The target, a transglycosylase SLT domain-containing protein, had this sequence: MKKLFTLLLAVCAFNATASNQCHVKFNGQELSEKQWHNVRAVFVNGWFNDLSWSLAAIAIVESSAGEQMINHRTKDYGLMQNNIKTATTRLKRWEKAGRDFGPYDLNNPEDVKTILLTDRTVSVQLAIEELEYWKKIRGHHNWREVYASYNGGFYKGKRWEPRAEKYASKIINTMRKLKACKPQLMRGLY

The starting design, a minibinder of 63 residues, had this sequence: MMTKKEILKILKKEFKELAPEVYKEFKKFNNNPSSDEIFAELVKLLDKLKKLKKQIEELEKKL

This is the structural model for those sequences.
Amino acid sequence: MKKLFTLLLAVCAFNATASNQCHVKFNGQELSEKQWHNVRAVFVNGWFNDLSWSLAAIAIVESSAGEQMINHRTKDYGLMQNNIKTATTRLKRWEKAGRDFGPYDLNNPEDVKTILLTDRTVSVQLAIEELEYWKKIRGHHNWREVYASYNGGFYKGKRWEPRAEKYASKIINTMRKLKACKPQLMRGLY
Amino acid sequence: MMTKKEILKILKKEFKELAPEVYKEFKKFNNNPSSDEIFAELVKLLDKLKKLKKQIEELEKKL
């Protein structure tokens, strides 16, 4: 009797916490477990800056949450598709401030590319700094312009191009879809 | 009895002491990103750190 009730309570508690699988599709497919680990890692890295939802959506849109991390044509690399020119500038500033990049030479583009492809935390921290920069430039709650600028940079002559505007719409839409998956994304917070 | 400047010193000290613990927990999560337990602990520490930041910022506005 007691063992049966204990097992039933454990099963109910387990089902309540573990059965929060998200079936929402991103780019026509449900995210794999590896992709969810990447999205959850990106999400928690943004927690301190209140950028968790933005970063998680960007990772899905930019790299399919880690499935497509190389764009040689645009020179964007890693989970967050960091531009190598901008990344190099930011990483050199971090190194001057005491960040240790081990054996890597930040004057060597192949080394910067390797860091972006292999160090998820660096990729996300660069994205955080990029978003914080655009928040300062465009205004704190002007999220559409912030996301457009993350993709397109400075384009004040036209404000933003149709591609950058579509990018911002993709981010906002992906965030809405992610929020429907909050139990999967925030698994463990009970 | 405590001045705003003295309270600010205490909050900044607490922030500086907590930050290495948060960093250590990030390293644990990076090594085991499937762990729900490490994820939950990390969020708990990040919420603490974020509360300290807000308290510091609010107090700095009053100085």
């Amino acid at each position: 009797m007691k063992k049966l009730f204990t097992l039933l309570l454990a099963v109910c508690a387990f089902n309540a916490t573990a059965s929060n699988q998200c079936h929402v599709k991103f780019n026509g497919q449900e995210l794999s477990e590896k992709q969810w680990h990447n999205v959850r890692a990106v999400f928690v890295n943004g927690w301190f800056n209140d950028l968790s939802w933005s970063l998680a959506a960007i990772a899905i849109v930019e790299s399919s949450a880690g499935e497509q991390m190389i764009n040689h044509r645009t020179k964007d690399y890693g989970l967050m598709q960091n531009n190598i020119k901008t990344a190099t500038t930011r990483l050199k500033r971090w190194e001057k401030a005491g960040r240790d990049f081990g054996p890597y030479d930040l004057n060597n583009p192949e080394d910067v590319k390797t860091i972006l492809l292999t160090d998820r935390t660096v990729s996300v921290q660069l994205a955080i700094e990029e978003l914080e920069y655009w928040k300062k430039i465009r205004g704190h709650h002007n999220w559409r312009e912030v996301y457009a600028s993350y993709n397109g940079g400075f384009y004040k002559g036209k404000r933003w191009e149709p591609r950058a505007e579509k990018y911002a719409s993709k981010i906002i839409n992906t965030m809405r879809k992610l929020k429907a998956c909050k139990p999967q994304l925030m698994r463990g917070l009970y | 009895m405590m001045t705003k400047k003295e309270i600010l010193k205490i909050l900044k000290k607490e922030f500086k002491e907590l930050a290495p613990e948060v960093y250590k927990e990030f390293k644990k999560f990076n090594n085991n990103p499937s762990s729900d337990e490490i994820f939950a602990e990390l969020v708990k520490l990040l919420d603490k750190l974020k509360k300290l930041k807000k308290q510091i910022e609010e107090l700095e506005k009053k100085l």

The site centered on a target helix bearing Ala41, Val44, Trp47 and Phe48, with Met186 and Leu189 extending the nonpolar surface. The target's His37, Arg40, Asp50, Thr121 and Arg187 offered polar partners. The binder met the site with two helices and the loop between them. Every gain, loss or lack of effect described here, like every structure, was computed rather than measured. Each variant was made by substitutions in the running best binder, initially the starting design, and compared with it.

Isoleucine in place of both Leu42 and Asp47, on the binder's second helix, ranked far worse. Ile42 still lay against target Val44, but the hydrogen bond from Asp47 to target Trp47 was gone, and Ile47 only grazed that residue. The lost bond or the two β-branched side chains in a helix may have been responsible.

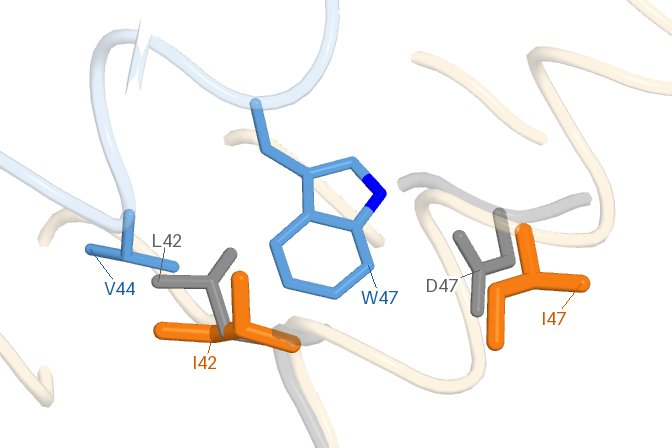
Isoleucine in place of Leu42 and Asp47 near target Val44 and Trp47, with old side chains gray, new ones orange and target residues blue. These views use one predicted model apiece and draw its polar contacts as dashes; the text follows the consensus of the predictions, so the two can differ.

Asparagine in place of Asp36, with methionine in place of Leu49, was predicted to be harmless but no improvement, and was not kept. Asp36, early in the second helix, had formed salt bridges with target Arg40 and Arg187. The neutral amide hydrogen-bonded to Arg40, as did the backbone of binder Ser35, perhaps offsetting the lost charge. Methionine took over leucine's contact with target Phe48.

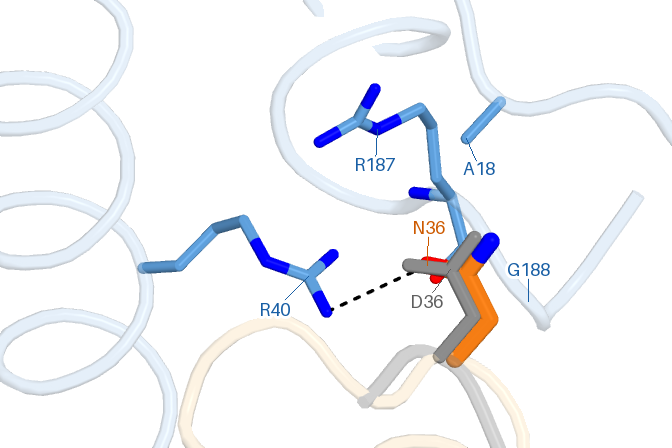
Asparagine in place of Asp36, with target Arg40, Arg187 and Gly188.

Phenylalanine in place of Leu46 and glutamate in place of Lys53 were together computed to be highly unfavorable. On the second helix, Leu46 had covered target Val44 and Trp47, while Lys53 had rested on target Phe48. The variant could not be placed reliably on the target, so its contacts could not show which substitution was at fault.

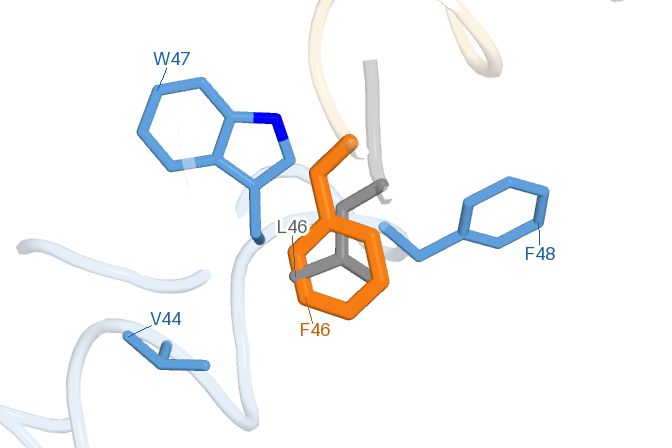
Phenylalanine in place of Leu46, with target Val44, Trp47 and Phe48.

With tyrosine in place of Phe39 and isoleucine in place of Val43, both in the second helix, the design was predicted to bind worse. Phe39 had nestled among target Arg40, Val44, Met186 and Leu189. Tyrosine gained a hydrogen bond to the backbone of target Leu185 but lost Met186, while Ile43 added target Val44 to valine's contacts with Trp47 and Leu189. The new bond may not have repaid the cost of taking a hydroxyl out of water.

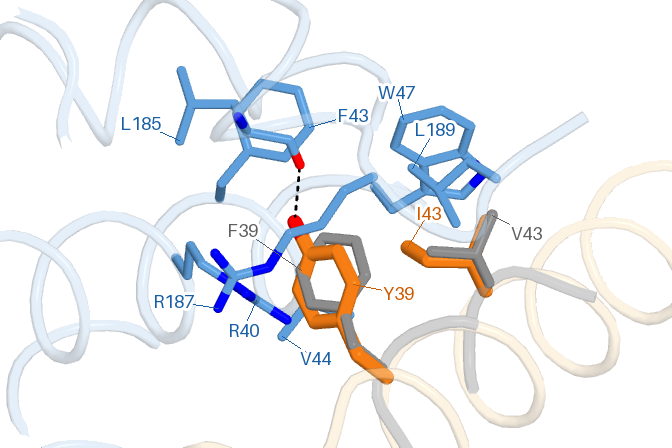
Tyrosine in place of Phe39 and isoleucine in place of Val43, with target Arg40, Val44, Trp47, Leu185 and Leu189.

Glutamate in place of Ser34 in the loop, together with arginine in place of Lys50 in the second helix, ranked worse. Glutamate touched target His37 as serine had. Arginine preserved lysine's salt bridge to target Asp50, its hydrogen bond to the Trp47 backbone and its contact with Phe48, and also leaned on Trp47. These contacts did not explain the decline.

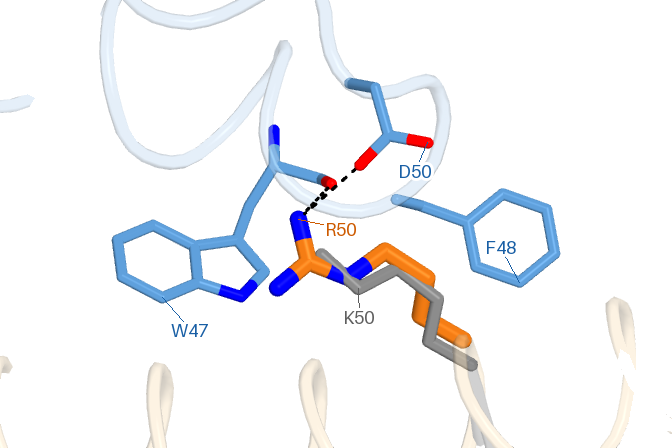
Arginine in place of Lys50, with target Trp47, Phe48 and Asp50.

Arginine in place of Phe29 and glycine in place of Leu42 were predicted to be severely damaging. The original residues had converged on target Val44 from the first and second helices, with Phe29 also reaching target Ala41. No dependable model of the complex emerged. A charge beside a nonpolar patch, or a glycine that left a gap and loosened its helix, could have accounted for this.

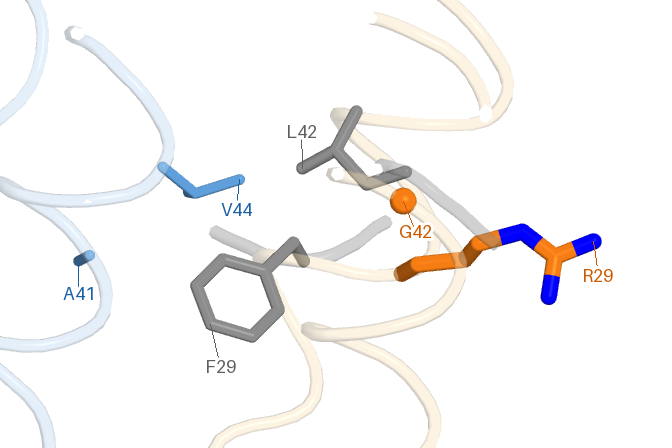
Arginine in place of Phe29 and glycine in place of Leu42, overlaid on the earlier design's pose beside target Ala41 and Val44.

A variant with isoleucine in place of Phe15 and aspartate in place of Phe39 ranked far worse. Its position on the target was uncertain. Phe15, on the first helix, had contacted target Phe48, so two aromatic contacts were removed at once. A carboxylate was probably ill suited to the surface of target Val44, Met186 and Leu189, though its effect was not isolated.

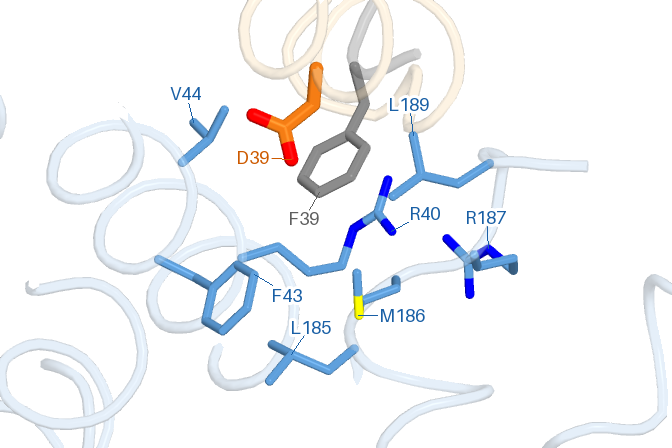
Aspartate in place of Phe39, overlaid on the earlier design's pose among target Arg40, Val44, Met186 and Leu189.

Glutamate in place of Asp36, combined with isoleucine in place of Lys53, was computed to be strongly unfavorable. No trustworthy binding arrangement was found. Glutamate conserved the charge that had paired with target Arg40 and Arg187, but its extra methylene may have misplaced it. Alternatively, branched isoleucine may have fitted target Phe48 less well than lysine's flexible chain.

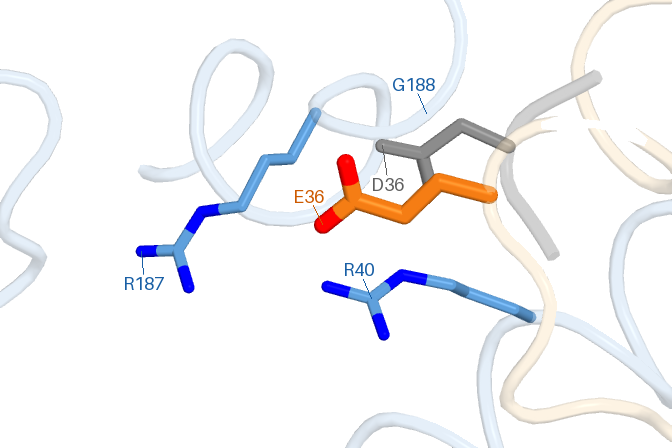
Glutamate in place of Asp36, with target Arg40, Arg187 and Gly188.

Isoleucine in place of Ala40 and histidine in place of Lys50 were predicted to be tolerated, leaving the running best unchanged. Ala40, on the second helix, had only skimmed target Gly188 and Leu189, and isoleucine found no lasting partner. Histidine lay against target Trp47 and Phe48 and hydrogen-bonded to Asp50, whose salt bridge passed to binder Lys54. Gains elsewhere, including binder Val43 against target Met186, seemed to balance lost polar links to target Arg40, Trp47 and Thr121.

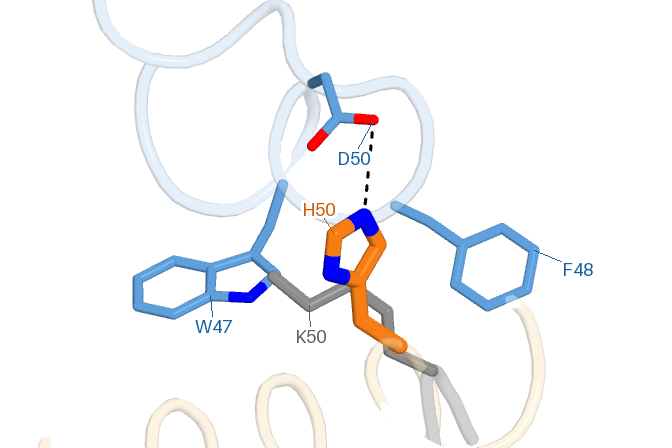
Histidine in place of Lys50, with target Trp47, Phe48 and Asp50.

Valine in place of Phe29, with aspartate in place of Asn30 beside it, was predicted to be harmful. Valine reached target Ala41 but no longer Val44. Aspartate kept the hydrogen bond to target Thr121 and gained a salt bridge to Arg120, yet sat near the like charge of target Asp119, which paired with binder Lys27. That repulsion, or contacts lost elsewhere with target His37 and Met186, may have outweighed the new ion pairs.

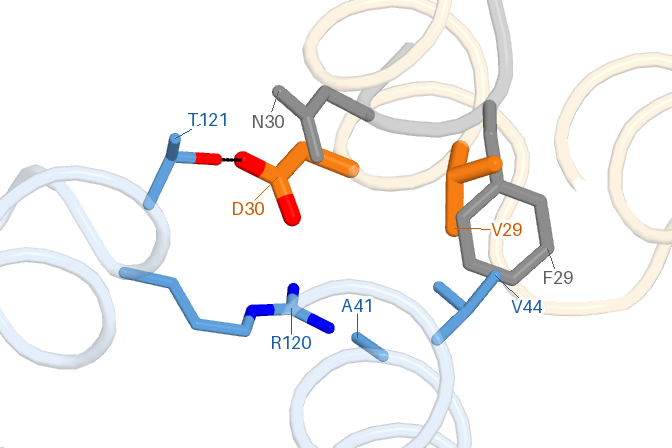
Valine in place of Phe29 and aspartate in place of Asn30, with target Ala41, Val44, Arg120 and Thr121.

Isoleucine in place of Phe26 and phenylalanine in place of Leu46 ranked better, and both were carried into a new running best. Phe26, on the first helix, had lain over target Val44 and Asn45, whereas isoleucine met target Thr121. Phe46 kept target Trp47 and exchanged Val44 for Phe48, bringing three aromatic side chains together. Since Phe46 had fared badly alongside Phe26 and Glu53, it may have needed the room left by Ile26, or the glutamate may have caused the earlier loss.

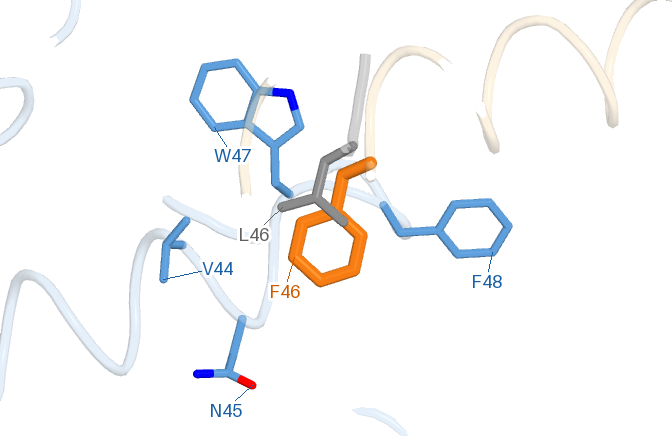
Phenylalanine in place of Leu46, with target Val44, Asn45, Trp47 and Phe48.

Valine in place of Ala40 and tryptophan in place of Val43 were computed to be unfavorable. Valine settled against target Gly188 and Leu189, and tryptophan reached target Phe43, Met186 and Leu189 while giving up Trp47. Further along, target Phe48 lost binder Phe15 and Phe46 and met binder Ala19, Val22 and Tyr23 instead, and the hydrogen bond to target Thr121 disappeared. The added bulk apparently won local contacts by disturbing the fit elsewhere.

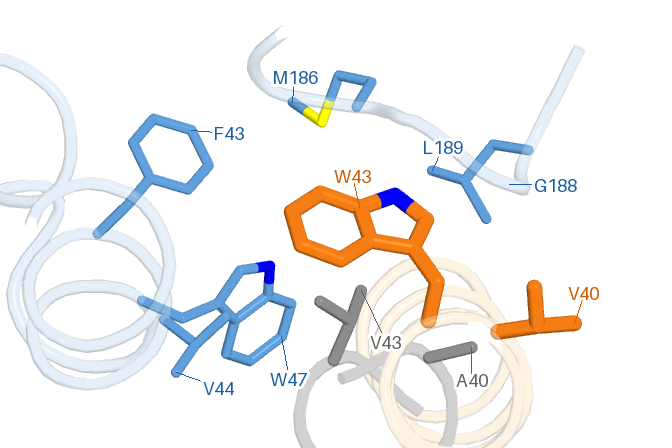
Valine in place of Ala40 and tryptophan in place of Val43, with target Phe43, Trp47, Met186, Gly188 and Leu189.

Given glutamine in place of Asn30 and phenylalanine in place of Leu49, the design was predicted to bind far worse. Asn30 had hydrogen-bonded to target Thr121, and Leu49 had touched target Phe48. Either larger side chain might have crowded its partner, but the modelled complex was too uncertain to tell.

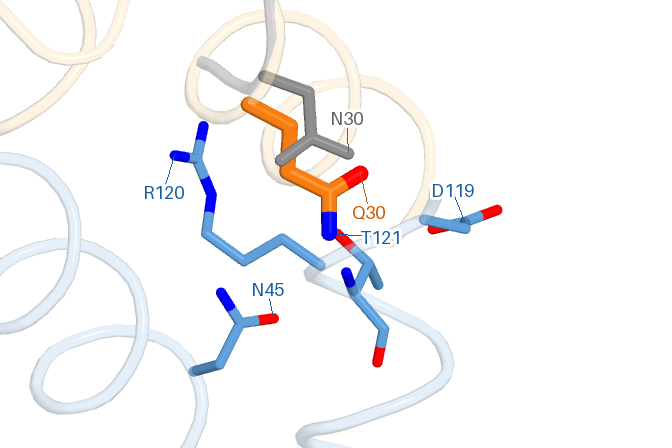
Glutamine in place of Asn30, overlaid on the earlier design's pose near target Asn45, Asp119, Arg120 and Thr121.

Glutamate in place of Lys27 and leucine in place of Phe29, both on the first helix, were predicted to be advantageous and joined the running best. Neither residue at position 27 engaged the target consistently, and leucine retained target Ala41 while releasing Val44. The contacts therefore gave no clear reason for the gain. Leucine's preference for helices or the shift in charge could have contributed.

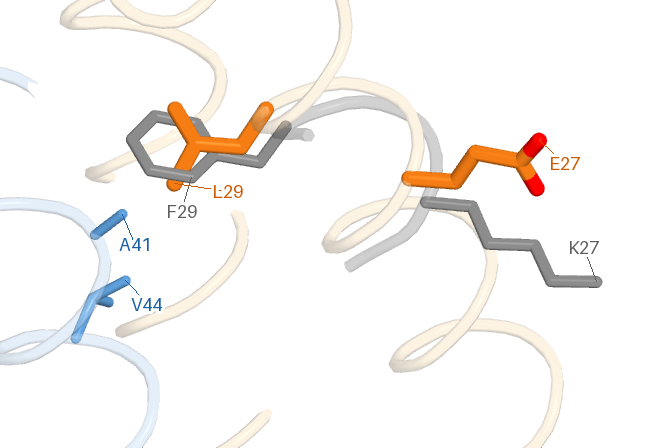
Glutamate in place of Lys27 and leucine in place of Phe29, with target Ala41 and Val44.

Asparagine in place of Leu42, with tyrosine in place of Phe46, ranked far worse. Asparagine scarcely reached target Val44, which leucine had covered. Tyrosine added target Val44 and Asn45 to the aromatic contacts, and binder Leu29 also reached Val44, while binder Phe39 lost target Phe43. Both substitutions brought polar groups into a nonpolar region, a likely cost despite the added contacts.

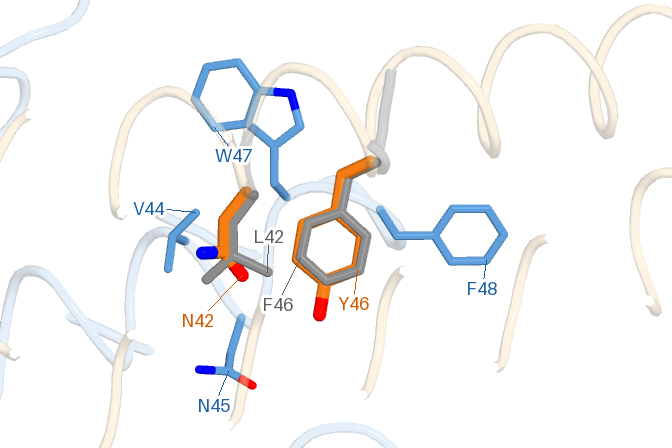
Asparagine in place of Leu42 and tyrosine in place of Phe46, with target Val44, Asn45, Trp47 and Phe48.

Tyrosine in place of Phe39 and isoleucine in place of Val43, now made in the current running best, were again predicted to be harmful. Tyrosine bonded to the backbone of target Leu185 but gave up target Phe43 and Met186, and isoleucine again added target Val44. The repetition suggested a local mismatch that the intervening substitutions had not relieved.

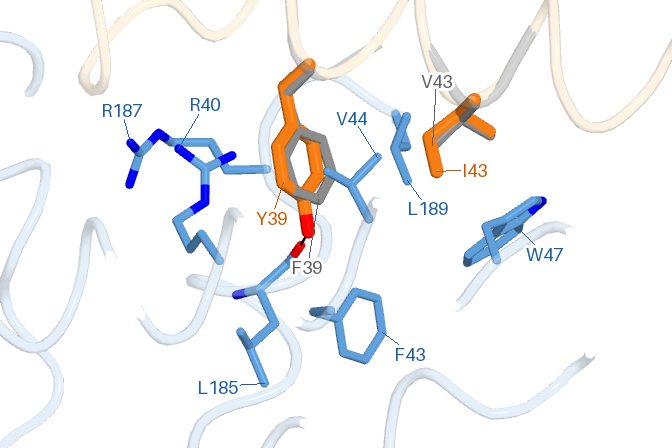
Tyrosine in place of Phe39 and isoleucine in place of Val43, with target Phe43, Val44, Trp47, Leu185 and Leu189.

Alanine in place of Ile26 and threonine in place of Lys53 were computed to be very unfavorable. Alanine lost the contact with target Thr121, and threonine only brushed target Phe48. The binder shifted, parting its Asn30 from target Thr121 and its Phe39 from target Phe43, and its Lys50 no longer rested on target Trp47. Shortening two widely separated side chains may have removed supports that set its orientation.

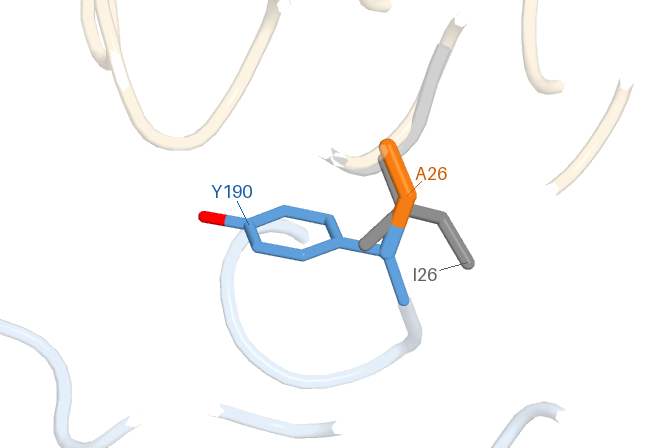
Alanine in place of Ile26, with the old binder overlaid on the new pose and target Tyr190 drawn.

Glycine in place of Ser34, with isoleucine in place of Val43, ranked about the same and was not adopted. The loop's contact with target His37 faded, while isoleucine added target Val44 to Trp47 and Leu189. Unless these effects cancelled, Ile43 was harmless, pointing to Tyr39 as the probable liability in the two variants that had paired them.

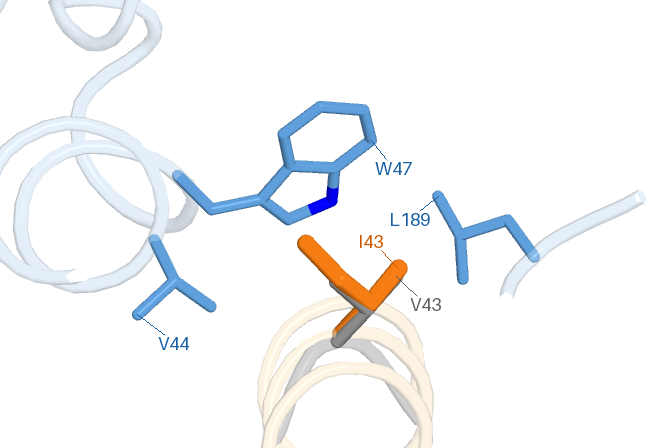
Isoleucine in place of Val43, with target Val44, Trp47 and Leu189.

The best design overall carried Ile26, Glu27, Leu29 and Phe46. It ranked far better than the start, and its interface was predicted with confidence. Its sequence was: MMTKKEILKILKKEFKELAPEVYKEIEKLNNNPSSDEIFAELVKLFDKLKKLKKQIEELEKKL

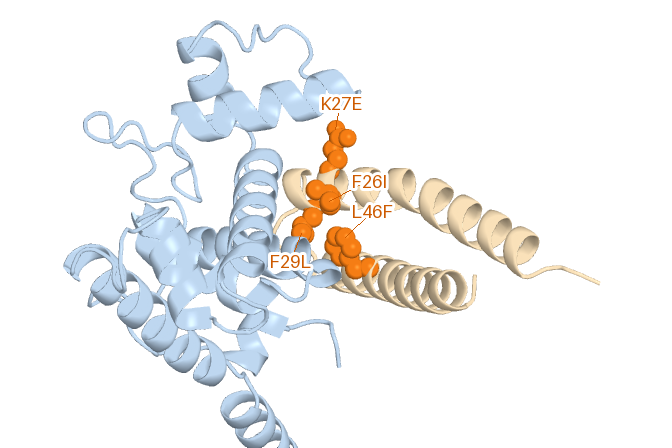
The final complex, with the target pale blue, the binder pale orange and the side chains that differ from the start as orange spheres.

Against this target, the predictions favored a nonpolar center with carefully placed aromatic rings. Binder Phe39 spanned target Arg40, Phe43, Val44, Met186 and Leu189, and binder Phe46, introduced together with Ile26, met target Trp47 and Phe48. Medium-sized aliphatic side chains suited binder positions 26, 29, 42 and 43, while binder Phe15, Leu49 and Lys53 surrounded target Phe48. Around this center, the favored design matched binder Asp36 to target Arg40 and Arg187, binder Asn30 to target Arg120 and Thr121, binder Asp47 to target Trp47, and binder Lys50 to target Asp50. Asparagine at 36 and histidine at 50 appeared to be acceptable alternatives.

The predictions disfavored variants with polar groups at binder positions 39, 42 or 46, glycine at 42, large rings at 43 or 49, or lengthened side chains at 30 or 36, as well as every variant that replaced Lys53. Because substitutions came in pairs, each of these cautions remained an inference. Extra hydrogen bonds and salt bridges brought no predicted advantage where nonpolar packing was lost along with them.